# Mutations in a minibinder against RuvC

Our target is the bacterial crossover junction endodeoxyribonuclease RuvC.

Here is its sequence: MTIMGIDPGFARVGWAIIYELKSKLTPIAYGCIETDKTLPTDQRLLVVFTRLTALITTYSPDCVAIEALFFATNAKTAMAVGEARGVILLAAAKKKLPVVSYTPLTVKRTITGDGKADKGQVELMVKRTLYLKHIPKPDDAADALAIAMTHAYSYKLQRMTA

And here is our starting minibinder: GYIELVKVKSQPNHDAYKLGDYKIIVQKDEDRAYVMNNNEDKKKEPRKLTRKQGEEIVEKGKKKKFKSDEEVEKFVEEMVEKFEKENEQ

Every structure and binding outcome here is computed, and none has been tested experimentally.

1. We begin with p.Gln11Glu + p.His14Tyr. Against the starting design, our current lead, it loses heavily on predicted affinity. In the lead, binder Gln11 and His14 both rest against target Trp15, and His14 also touches target Ala29 and hydrogen-bonds to target Tyr59. The variant cannot be placed reliably on RuvC. The new charge or the larger ring could be responsible, but we cannot separate them.

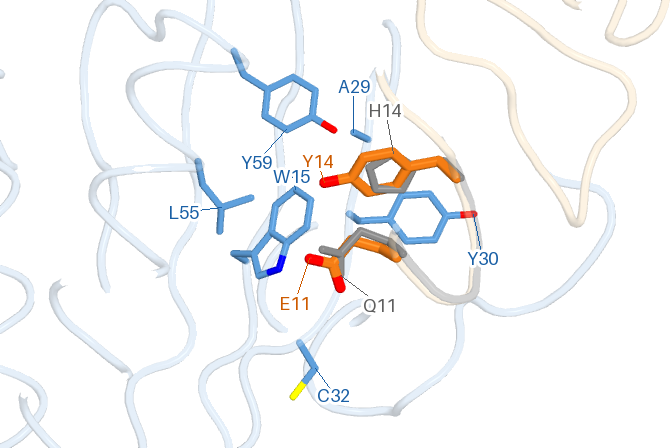
Binder p.Gln11Glu + p.His14Tyr is laid onto the lead's pose near target Trp15, Ala29 and Tyr59, with old side chains gray, new ones orange and target residues blue. Throughout, dashed lines are the polar contacts of just the one model drawn; the text follows the consensus of the predictions, so the two can differ.

2. Next comes p.His14Phe + p.Lys23Thr, whose modeled effect on binding is a large reduction from the current lead. Phenylalanine keeps a ring but cannot make histidine's hydrogen bond to target Tyr59. Threonine may be too short to reach the backbone of target Thr58, as binder Lys23 does. With no dependable bound model, both explanations remain inferences.

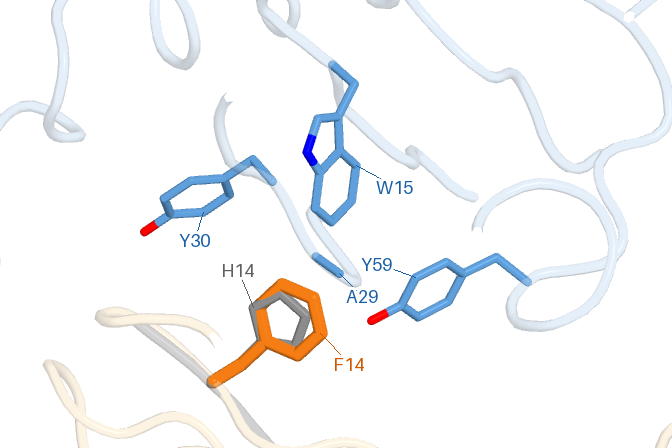
Binder p.His14Phe is overlaid on the lead's pose beside target Trp15, Ala29 and Tyr59.

3. For p.His14Pro + p.Glu30Gly, the predicted strength of binding shrinks sharply, and the binder's placement becomes uncertain. Proline removes the histidine side chain and generally suits a strand poorly. Glycine strips away a loop side chain that lies against target Leu132 and Lys133 and hydrogen-bonds to the backbone of target Lys133 and His134. Either loss might be enough.

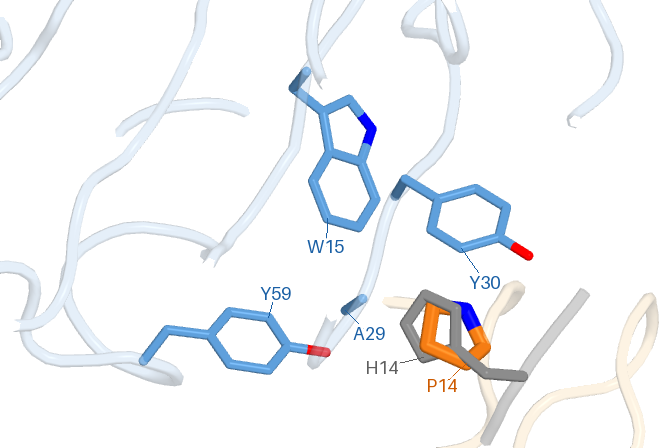
Binder p.His14Pro appears with target Trp15, Ala29, Tyr30 and Tyr59.

4. With p.Asn13Asp + p.Arg32Gln in place, the binder is expected to bind far worse than the current lead. Both original residues hydrogen-bond to the target's backbone: binder Asn13 at Tyr30, and binder Arg32 at Pro27. No convincing complex emerges. Perhaps aspartate fails because its side chain cannot donate a hydrogen bond, or perhaps glutamine lacks arginine's reach.

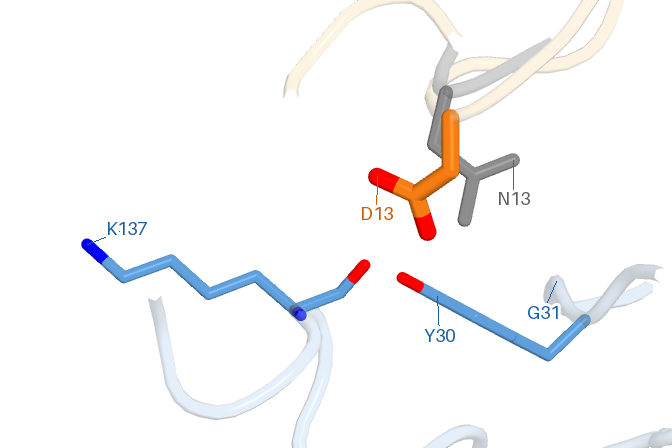
Binder p.Asn13Asp is shown beside target Tyr30, Gly31 and Lys137.

5. Relative to the current lead, p.Pro46Leu gives a roughly equivalent binder in the prediction. The binder's loop proline sits against target Tyr19 and Ile28. Leucine keeps those contacts and adds target Thr26, while binder Glu30 loses its bond to target His134 and binder Glu45 leaves target Tyr19. The gains and losses may cancel, and we keep proline.

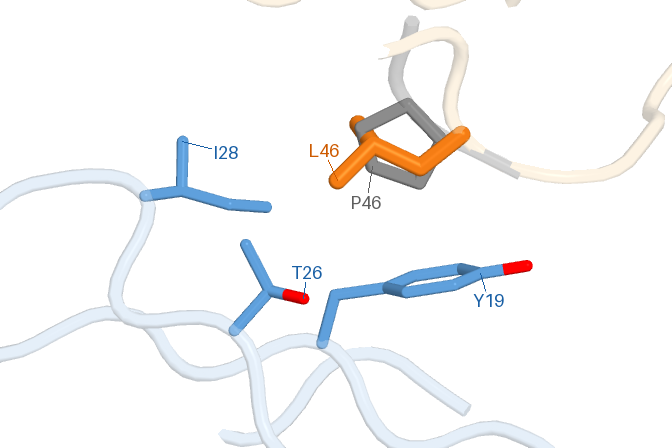
Binder p.Pro46Leu is drawn with target Tyr19, Thr26 and Ile28.

6. Now take p.Ile25Phe + p.Glu30Trp. Against the current lead, it loses by a wide margin on computed affinity. Binder Ile25, on the third strand, normally meets target Tyr59, while binder Glu30 bonds to the target loop at Lys133 and His134. Bulky rings may crowd either site, although we have no trustworthy complex in which to check.

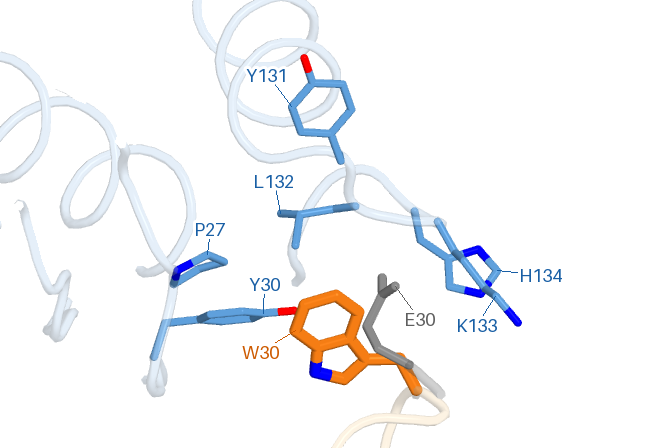
Binder p.Glu30Trp appears near target Tyr131, Leu132, Lys133 and His134.

7. The predicted effect of p.Gln27Gly + p.Glu45Asp, judged against the current lead, is about neutral. Glycine gives up binder Gln27's hydrogen bond to the backbone of target Ile28. Aspartate stays against target Tyr19 and adds a hydrogen bond to it, while binder Asn13 reaches the backbone of target Lys137. So the Gln27 bond seems either dispensable or compensated. Neither mutation is carried forward.

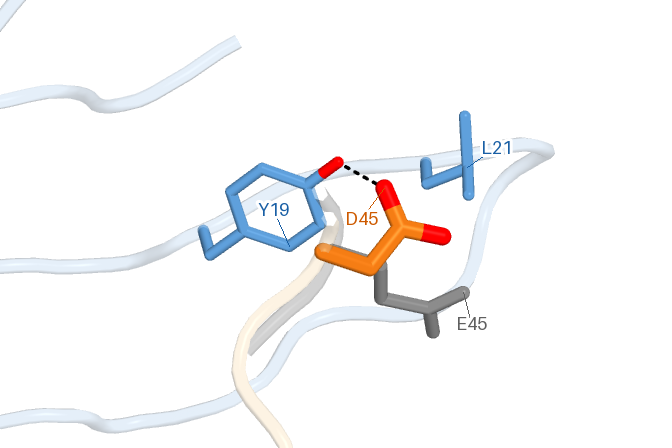
Binder p.Glu45Asp is shown with target Tyr19 and Leu21.

8. For p.His14Trp, the modeled strength of binding falls far below the current lead's, and no reliable bound arrangement is found. Here position 14, on the binder's second strand, changes alone, so we can assign the loss to it. Histidine fits against target Trp15 and Ala29 while bonding to target Tyr59. Tryptophan is probably too large to preserve that geometry.

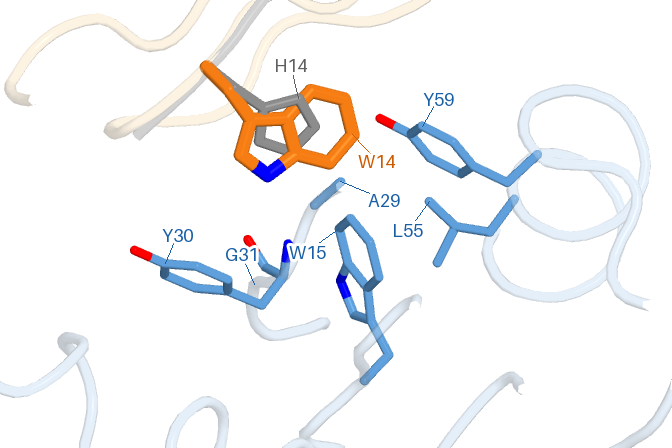
Binder p.His14Trp is laid onto the lead's pose among target Trp15, Ala29, Leu55 and Tyr59.

9. With p.His14Tyr + p.Ile25Leu, the binder is predicted to bind much worse than the current lead. Both original side chains contact target Tyr59, and the variant has no well-defined placement. Leucine is a modest change of shape, though we cannot rule it out. Given the other replacements of binder His14, tyrosine is the likelier cause.

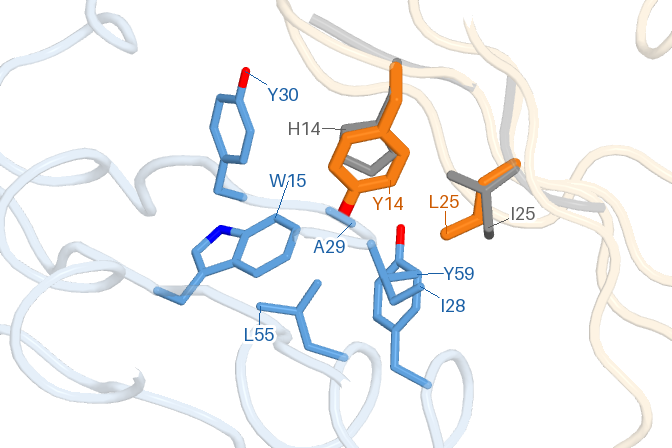
Binder p.His14Tyr + p.Ile25Leu is overlaid on the lead's pose near target Trp15, Ile28 and Tyr59.

10. Relative to the current lead, p.Lys9Glu makes a far better binder in the prediction. On the binder's first strand, Lys9 only grazes target Ala54, Leu55 and Thr58. Glutamate forms a salt bridge with Arg51 on that same target helix and settles against Leu55, while binder Ile25 gains contact with target Ile28. Reversing the charge plausibly turns repulsion near the arginine into attraction. This design becomes our lead.

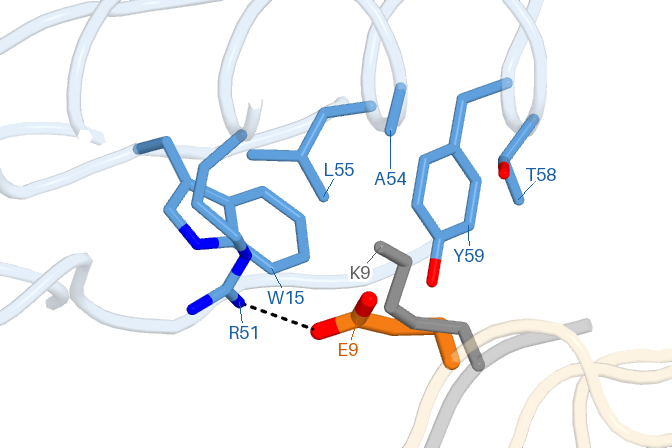
Binder p.Lys9Glu is drawn with target Trp15, Arg51, Leu55 and Tyr59.

11. Against this new lead, p.Ile25Trp loses heavily on predicted affinity. Binder Ile25 now rests on target Ile28, and with tryptophan there the complex can no longer be modeled with confidence. The space probably suits a compact hydrophobic side chain, a reading that also fits the earlier design containing phenylalanine here.

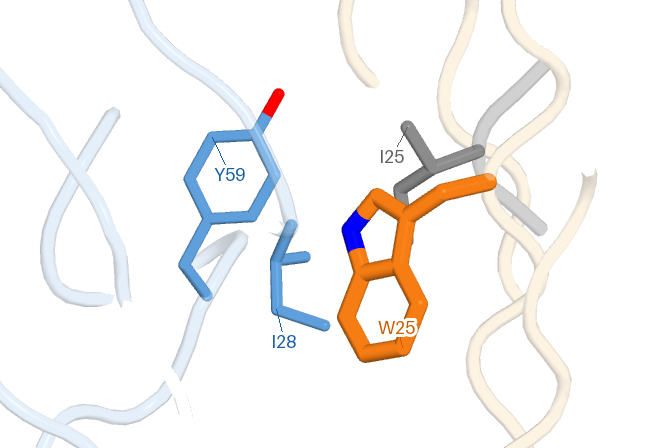
Binder p.Ile25Trp appears beside target Ile28 and Tyr59.

12. The computed effect of p.Val8Thr + p.Glu45Phe on binding is a large reduction from the current lead. Binder Val8 hardly reaches target Thr58, whereas threonine makes a backbone hydrogen bond to it. Phenylalanine lies against target Tyr19, as binder Glu45 does. These contacts do not explain the drop, so an added hydrogen bond is clearly no guarantee.

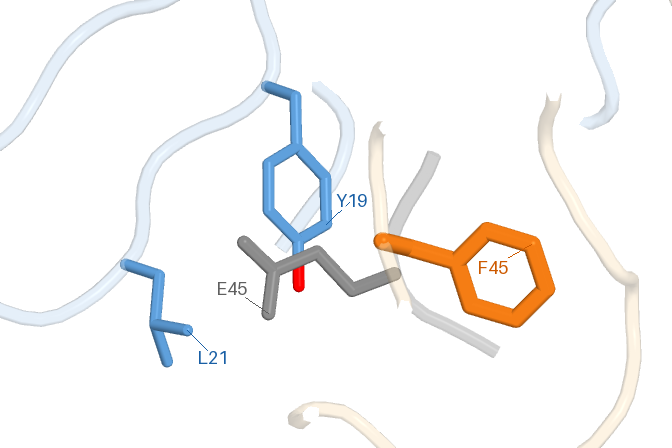
Binder p.Glu45Phe is shown near target Tyr19 and Leu21.

13. For p.Ala16Ile, predicted binding weakens greatly compared with the current lead. Alanine, on the binder's second strand, touches target Tyr59, and isoleucine reaches target Thr58 as well. Elsewhere, binder Arg32 gains a bond to the backbone of target Tyr131, but binder Glu9 leaves target Leu55 and binder Asn38 loses its bond to target Ser60. The extra bulk may push the binder out of position.

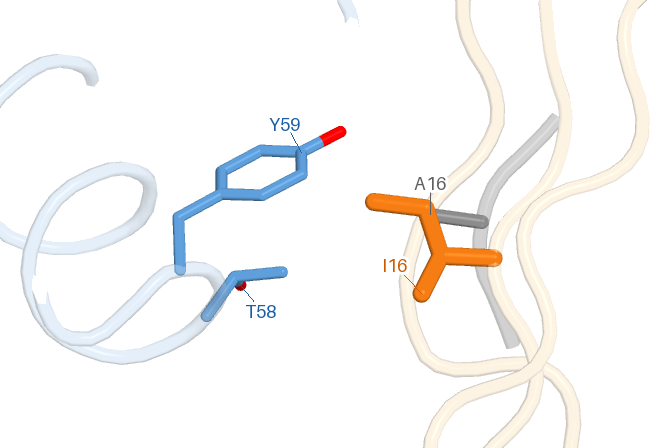
Binder p.Ala16Ile is drawn beside target Thr58 and Tyr59.

14. With p.Tyr34Ile + p.Asn38Val in place, the binder is expected to bind far better than the current lead. Binder Tyr34, on the fourth strand, lies against target Thr26 and Ile28, which isoleucine only brushes. Valine keeps asparagine's contact with target Ser60 without the hydrogen bond. Farther away, binder Glu9 trades its salt bridge for contact with target Trp15 and a hydrogen bond to target Tyr59, and binder Gln11 meets target Gly31. The sheet may be seating itself better, though we cannot credit either mutation alone. Both join the lead.

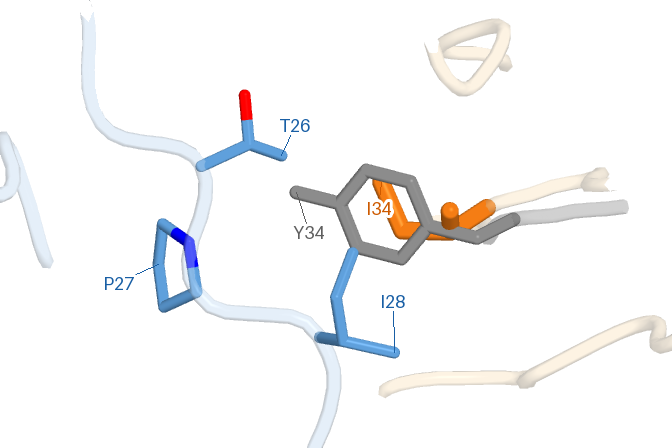
Binder p.Tyr34Ile appears with target Thr26, Pro27 and Ile28.

15. Relative to the current lead, p.Lys23Gln + p.Pro46Ser makes a much poorer binder in the model. Glutamine keeps lysine's bond to the backbone of target Thr58 and touches target Tyr59. Serine retains proline's contact with target Tyr19 but loses target Ile28. The contacts that binder Glu9 and Gln11 have just gained also disappear, although binder Asn13 and Arg32 pick up others. A looser loop could contribute, but so could the lost positive charge.

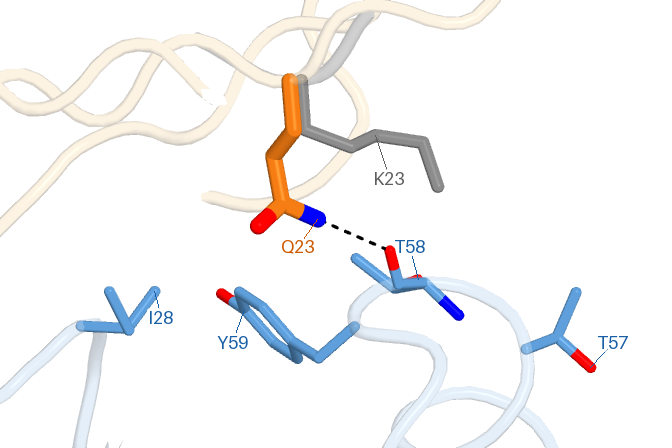
Binder p.Lys23Gln is shown with target Ile28, Thr57, Thr58 and Tyr59.

16. Against the current lead, p.Lys23Arg wins on predicted affinity. Arginine preserves the bond to the backbone of target Thr58 and also lies against that residue, perhaps because its broad, flat tip suits the end of the helix. Binder Asn13 gains a bond to target Lys137, and binder Arg32 rests on target Pro27, but the previous design has those gains too. Binder Gln27 and Met36 let go of the target strand around Ile28. We keep the arginine.

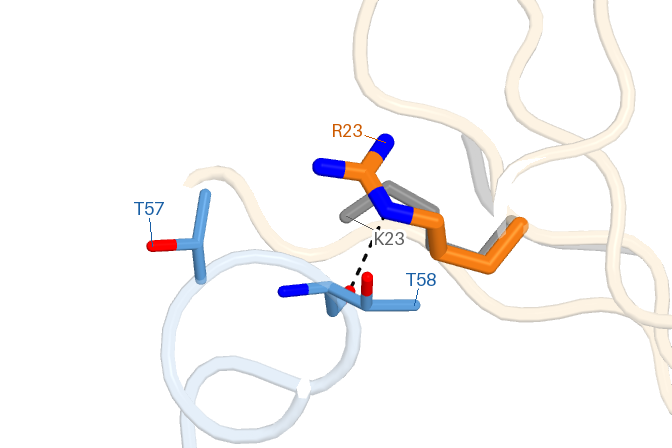
Binder p.Lys23Arg is drawn beside target Thr57 and Thr58.

Our best design overall is therefore p.Lys9Glu + p.Lys23Arg + p.Tyr34Ile + p.Asn38Val. It is predicted to bind far better than the start, with a confidently modeled interface.

Here is its sequence: GYIELVKVESQPNHDAYKLGDYRIIVQKDEDRAIVMNVNEDKKKEPRKLTRKQGEEIVEKGKKKKFKSDEEVEKFVEEMVEKFEKENEQ

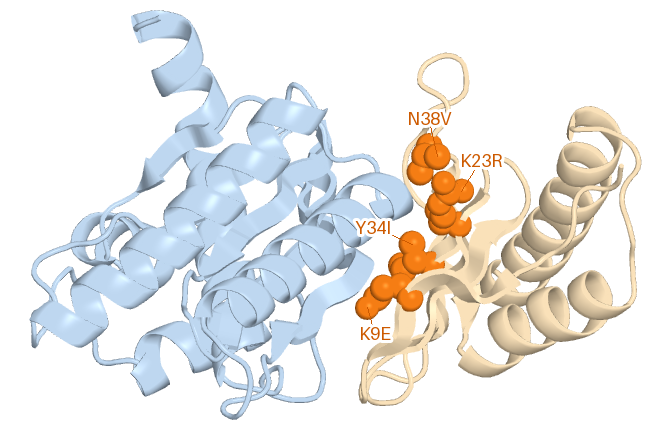
The whole final complex shows RuvC in pale blue and the binder in pale orange, with side chains that differ from the start as orange spheres.

So what does this target want? Around target Trp15, Leu55 and Tyr59, the predictions favor polar side chains that both pack and hydrogen-bond: binder Glu9, Gln11 and His14. Beside them, they favor a small Ala16 and a compact, hydrophobic Ile25 facing target Tyr59, with Ile25 also covering target Ile28. Binder Ile34 and Val38 are favored as a pair, against target Ile28 and Ser60.

The favored design also holds the target's backbone through binder Asn13, Arg23, Glu30 and Arg32, although of these only position 23 is varied alone. In the binder's loops, Pro46 covers target Tyr19 and Ile28, while binder Lys43 and Glu45 form salt bridges with target Asp62 and Lys24, respectively.

As for what to avoid in the binder, the predictions argue against lysine at position 9, replacing His14, and extra bulk at positions 16 and 25. They favor judging each mutation across the whole interface, since a contact gained locally can come with losses elsewhere.